# Shaping a minibinder for Paramecium small nuclear ribonucleoprotein E

A tryptophan sits on one strand of this target, small nuclear ribonucleoprotein E from Paramecium, near a strand rich in valine and leucine. A 74-residue minibinder is modelled against this surface.

Target sequence: MQHPPYQRKPQKKITQPLHAFFTLFTEKTQLEIWLVENDNLRIQGKLAGFDEYLNLVLDRAVEYDRKTKATKELGKILLKGENIVLVRTLEDVKL

Starting binder: QISKKDNFIIGFPKFLKDEKIKKKFIKLIKKINEKLENSDDDLYESLKEALDELEEDEDYKEVVKALKKILGLN

Backbone model:
């Protein structure tokens, strides 16, 4: 009989993983970030915040160079989603 | 769905410009996670194997090649 109003608009393609990030944030999961145009560096840290544009804030972030095996403490950092290729979990998590 | 593996990845398609390629990237990540769920091994090796396998699939060949180049997995 009655339909609810049409509410689905074309969605931005980058919002699909927000539920996963909420889980990662609440469980304080250790993450590793893989970067655009820097295939030797990894950023590791715990998710301290995120937004709908997939910008991420990491706490006590560490930069790890895969080639030299050097580490560098970065503290609290903001990573723009456009500079990220993927995020991997370093611990088991239910998503 | 329950995943008990530490080999789970989340893809960020925003670095890509083409909307068709973005959609294929998302599907690729989903397929990679399915393969990682069945793997016992190191994530790096499992990811590389999954990408090598999916590179043979014409639907994913272009995006897999691009991802491997960006990640230095060649």
């Amino acid at each position: 009989m009655q339909h609810p109003p049409y509410q689905r608009k074309p969605q931005k393609k980058i919002t699909q993983p927000l539920h996963a990030f909420f889980t990662l944030f609440t469980e304080k999961t250790q993450l590793e970030i893989w970067l655009v145009e820097n295939d030797n560096l990894r950023i590791q840290g715990k998710l301290a915040g995120f937004d709908e544009y997939l910008n991420l804030v990491l706490d006590r972030a560490v930069e790890y160079d895969r080639k030299t095996k050097a580490t560098k403490e970065l503290g609290k950092i903001l990573l723009k989603g456009e500079n990220i290729v993927l995020v991997r979990t370093l611990e088991d998590v239910k998503l | 769905q329950i995943s008990k593996k530490d080999n789970f990845i989340i893809g960020f398609p925003k670095f890509l410009k083409d909307e068709k390629i973005k959609k294929k990237f998302i599907k690729l990540i989903k397929k990679i996670n399915e393969k990682l769920e069945n793997s016992d091994d190191d994530l790096y090796e499992s990811l590389k194997e999954a990408l090598d396998e999916l590179e043979e699939d014409e639907d994913y060949k272009e995006v897999v090649k691009a991802l491997k180049k960006i990640l230095g997995l060649n």

Every structure and effect here comes from computer prediction of the interface, not from measurement. Each candidate is built from the current lead and compared with it. Changed residues belong to the binder, and the residues they touch belong to the target.

## Around Val85

What would you expect from F25A, given that Phe25, in the first helix, only grazes Val85? Expect weaker binding than the starting design. The candidate has no reliable pose. So slight a contact hardly explains this, though Phe25 may support the binder's fold.

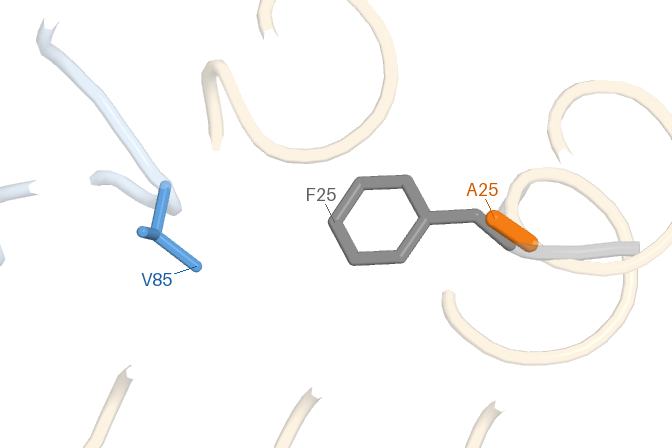
F25A near Val85, overlaid on the earlier pose, with the old side chain gray, the new one orange and target residues blue. The close-ups each come from a single predicted structure, whose polar contacts are dashed; the discussion ignores those that don't recur across predictions.

Should F12V with L43Q be avoided? Phe12, on a loop, nestles among Phe21, Leu54, Gly81 and residues 84 to 87, while Leu43, in the second helix, touches Arg88. Yes, predicted binding drops sharply, again without a dependable pose. Both changes reduce hydrophobic surface, and either could be responsible.

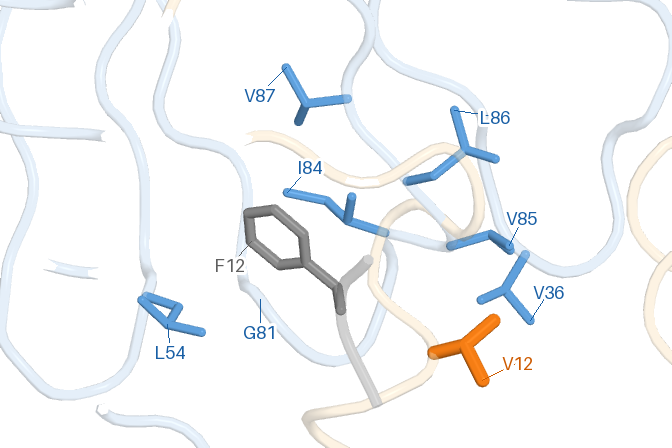
F12V overlaid on the earlier pose, beside Leu54, Gly81 and Ile84 to Val87.

Would I70A, at a third-helix residue resting against Val85, beat the current lead? Most likely, yes, and it becomes the lead. Ala70 forms a backbone hydrogen bond with Glu37, and the binder's second helix gains contacts with the target's Trp34 and Arg66, although binder Phe8 loses a backbone bond. A smaller side chain may let the helices settle closer.

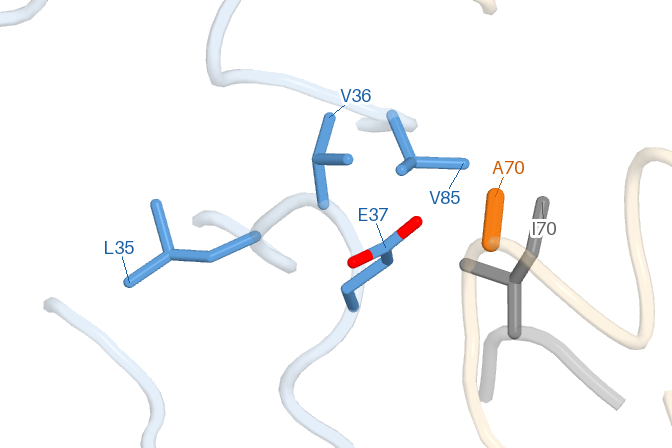
I70A beside Val36, Glu37 and Val85.

## The target's tail and the Leu54 pocket

Would you expect D6K with L43F to loosen the hold? Asp6, on a loop, has no steady contact in the current lead, and Leu43 touches Trp34 and Arg88. No, the predicted hold tightens greatly, and both changes are carried forward. Lys6 lies along Leu90, Glu91 and Asp92, while binder Lys5 and Asn7 gain hydrogen bonds. Phe43 keeps the same partners. Lysine plausibly suits the acidic tail, and an aromatic ring suits Trp34, but their contributions cannot be separated.

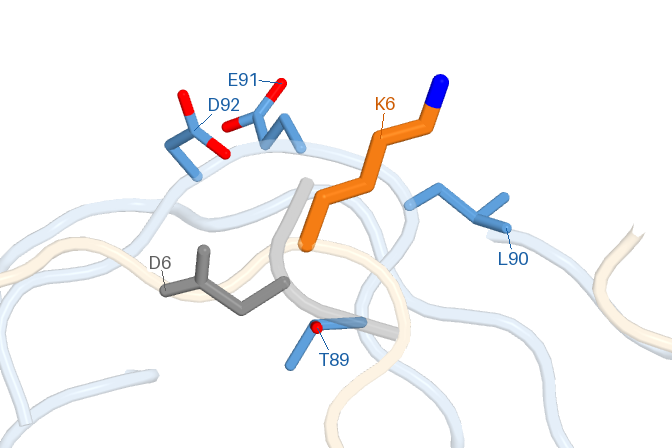
D6K beside Thr89 to Asp92, with the old binder overlaid on the new pose.

What happens if F12K and A70K replace the pocket's phenylalanine and the alanine bonded to Glu37? Expect much weaker binding. Lys12 reaches the backbone of Tyr53 but loses Phe21, Leu56, Leu86 and Val87. Lys70 bonds to Val36 instead of Glu37. A charge in a hydrophobic pocket is probably costly, though either change may contribute.

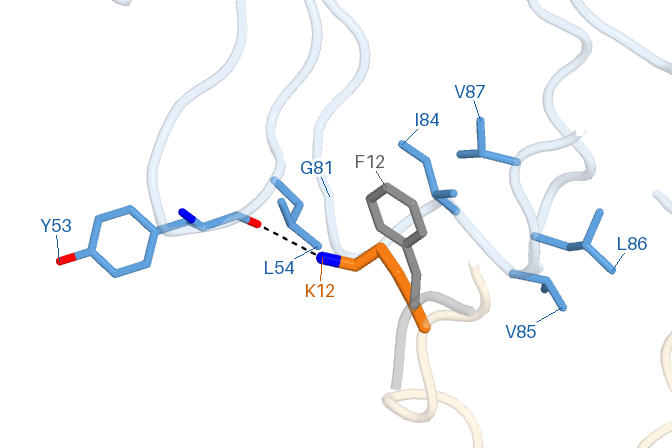
F12K among Tyr53, Leu54, Gly81 and Ile84 to Val87.

Should F12N alone, at that same pocket residue, be avoided? Yes, modelled binding drops. Asn12 keeps the backbone bond to Val85 and adds bonds to the backbones of Gly81 and Ile84, but retains only Leu54 as a packing partner. Polar bonds apparently cannot replace the ring's hydrophobic contact.

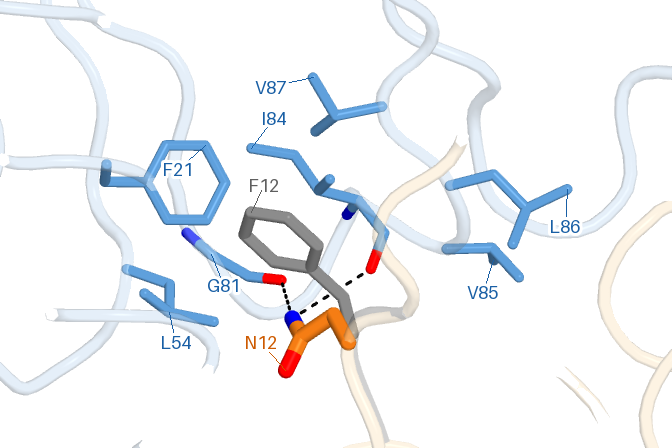
F12N among Phe21, Leu54, Gly81 and Ile84 to Val87.

## The paired strand and the Trp34 face

Would N7G outdo the current lead, whose strand residue Asn7 hydrogen-bonds to Arg88 and Thr89? Probably not; it is predicted to fall far short. Gly7 merely brushes Val87 and Arg88, and the pose shifts. Glycine cannot supply a side-chain bond, and its flexibility may unsettle the strand pairing.

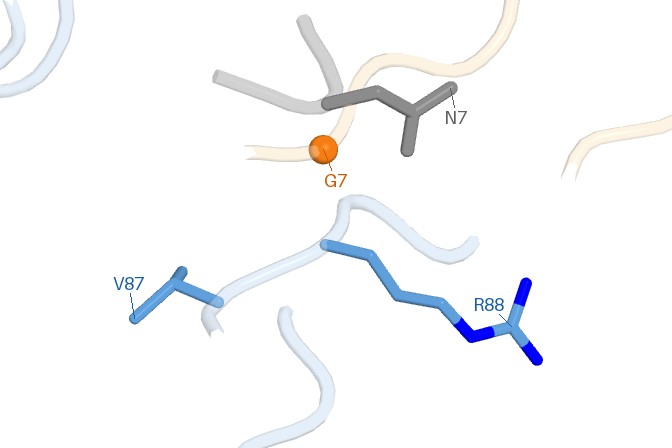
N7G near Val87 and Arg88, with the old binder overlaid on the new pose.

Would F12N with Y44E loosen the hold? Phe12 fills the pocket, while Tyr44, in the second helix, touches Trp34 and hydrogen-bonds to Arg66. Yes, the computed hold loosens greatly. Glu44 forms a salt bridge with Arg66, but Asn12 again gives up most pocket packing, and binder Lys5 and Lys6 lose tail contacts. The drop exceeds that for F12N alone, suggesting Y44E adds a cost here.

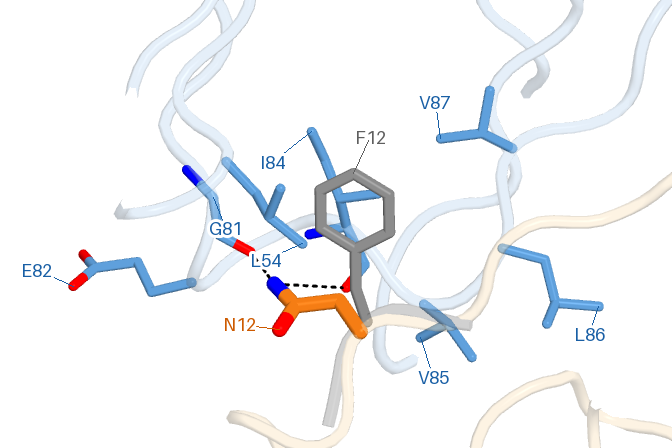
F12N beside Leu54, Gly81, Glu82 and Ile84 to Val87.

What would you expect from L47H, where the second helix's Leu47 leans on Trp34? Expect far weaker binding. His47 finds no stable partner, the pose moves and tail contacts disappear. A polar ring probably fits poorly where leucine meets the tryptophan.

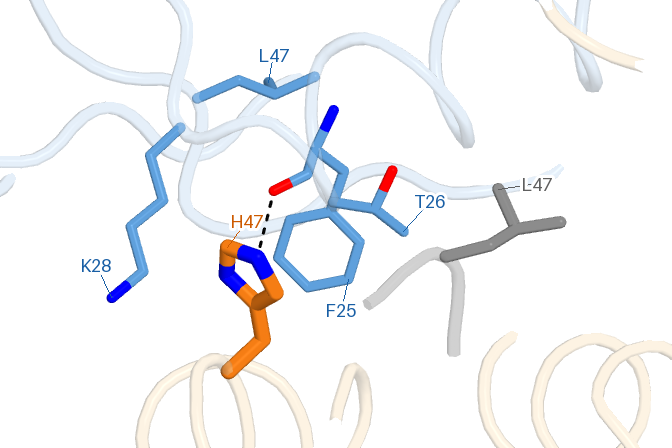
L47H with the target's Phe25, Thr26, Lys28 and Leu47, the old binder overlaid on the new pose.

Should N38E with Y44E be avoided, when Asn38, in the first helix, has no lasting contact and Tyr44 meets Trp34 and Arg66? Not necessarily; the pair is predicted to be neutral, and the lead stays. Glu38 also lacks a partner. Glu44 still touches Trp34, and its salt bridge with Arg66 may offset the lost ring.

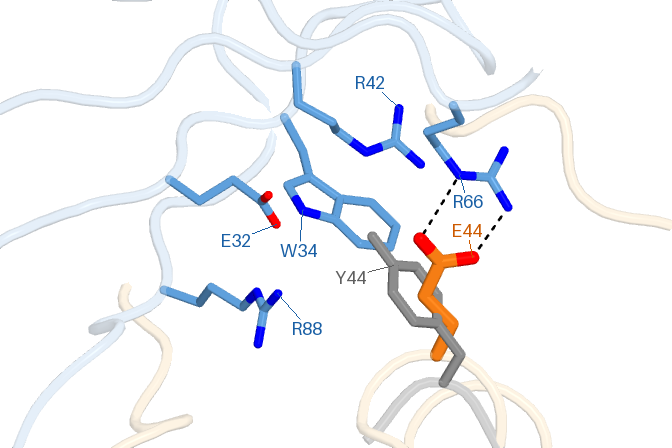
Y44E among Glu32, Trp34, Arg42, Arg66 and Arg88.

## From Glu37 to Arg66

Would A70E beat the current lead, where Ala70 shares a backbone bond with Glu37? Probably not; predicted binding falls short. Glu70 touches Val85 and bonds to the backbone of Glu37, but brings two negative charges together, and some tail contacts go. Repulsion and added bulk are plausible causes.

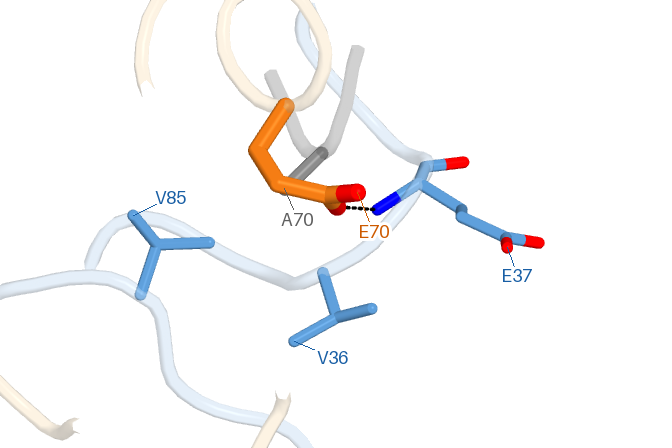
A70E beside Val36, Glu37 and Val85.

Would K30E with Y44E loosen the hold? Lys30, in the first helix, makes no steady contact, and Tyr44 lies against Trp34 and Arg66. Yes, it loosens in the model. The Glu44 salt bridge appears again and Glu30 has no partner, yet contacts with Thr89 and Leu90 are lost. The local contacts do not explain this more distant loss.

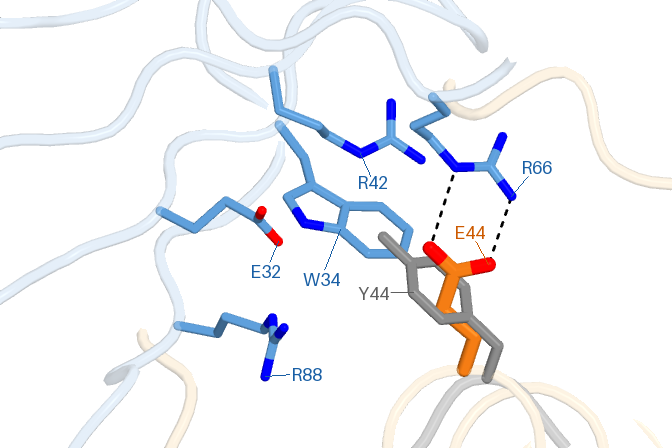
Y44E with Trp34, Arg66 and nearby Glu32, Arg42 and Arg88.

What would you expect from L71Y, given that the third helix's Leu71 touches Trp34 and Val85? Expect much weaker binding. Tyr71 keeps both partners and adds Leu35, Asp39 and Arg66, but the binder loses contacts with Arg88, Thr89 and Leu90. The larger ring may pry it away from that stretch.

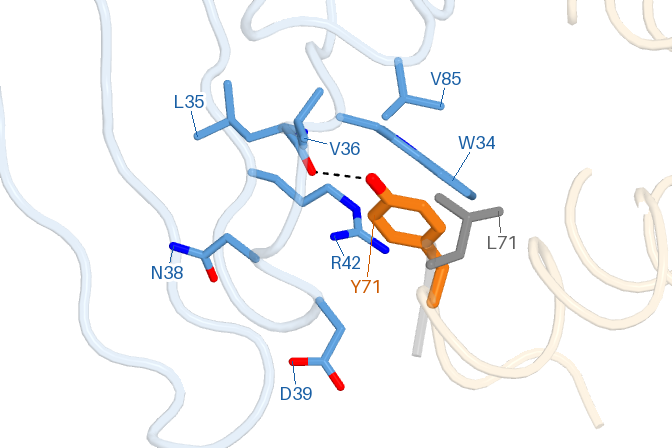
L71Y near Trp34, Leu35, Asp39 and Val85, with the old binder overlaid on the new pose.

## Trp34 and the neighboring loops

Should F43W be avoided, with Phe43 lying against Trp34 and Arg88? Not necessarily; predicted binding is about the same, and Phe43 stays. Trp43 keeps both partners, while binder Tyr44 loses its bond to Arg66. There seems to be room for a larger ring, without any reward.

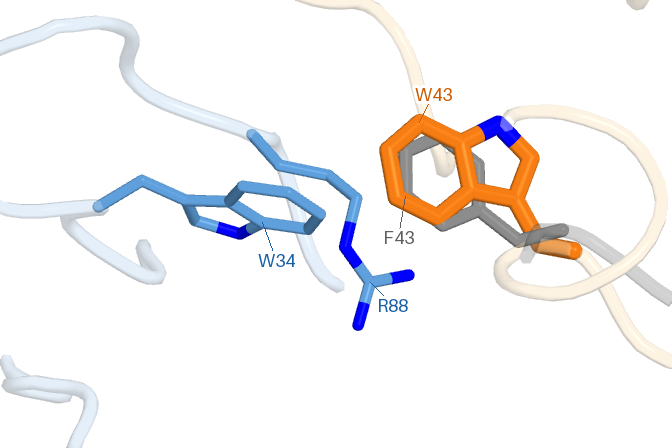
F43W beside Trp34 and Arg88.

Would K5P with F12N surpass the current lead? Lys5, on a loop, bonds through its backbone to Thr89 and Val93, and Phe12 occupies the pocket. Probably not; the pair is predicted to fall well short. Pro5 scarcely reaches Thr89 and Asp92, binder Asn7 loses its Thr89 bonds, and Asn12 packs sparsely. Proline lacks a backbone hydrogen-bond donor, which may compound the cost of F12N.

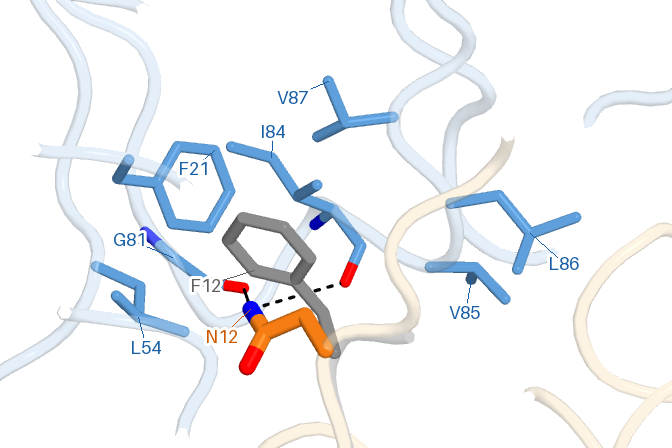
F12N amid Phe21, Leu54, Gly81 and Ile84 to Val87.

Would L71I loosen the hold that Leu71 has on Trp34 and Val85? No, the predicted hold is essentially unchanged, and Leu71 stays. Ile71 keeps both contacts, probably because it is similar in size and equally nonpolar.

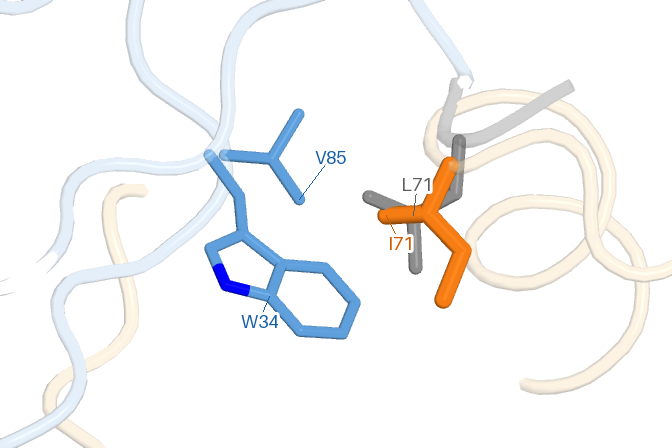
L71I beside Trp34 and Val85.

## What the target wants

The best design carries D6K, L43F and I70A. Its modelled interface is confident, and it is predicted to bind far better than the starting binder.

Final sequence: QISKKKNFIIGFPKFLKDEKIKKKFIKLIKKINEKLENSDDDFYESLKEALDELEEDEDYKEVVKALKKALGLN

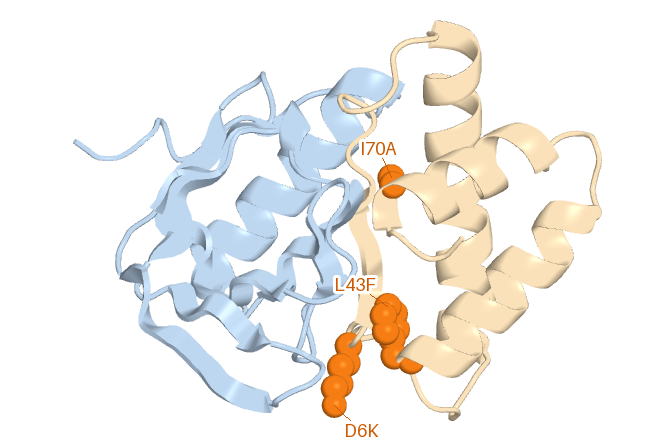
The final complex, with the target pale blue, the binder pale orange and side chains that differ from the start as orange spheres.

The predictions favor phenylalanine at binder position 12, filling the target's hydrophobic pocket around Leu54. Binder residues 7 to 12 run along the target's Val85 to Thr89, with Asn7 bonded to Arg88. Lysine at binder position 6 and an aromatic at 43 are favored as a pair. Around the target's Trp34, the models prefer leucine at 47 and leucine or isoleucine at 71, while glutamate offers no evident gain over tyrosine at 44. Small alanine suits position 70, beside the target's Glu37, and binder Phe25 is worth keeping.

The predictions argue against polar residues at binder position 12, glycine at 7, histidine at 47, glutamate at 70, tyrosine at 71 and, less certainly, proline at 5. They also caution against new local contacts that come at the expense of those along the target's strand and tail.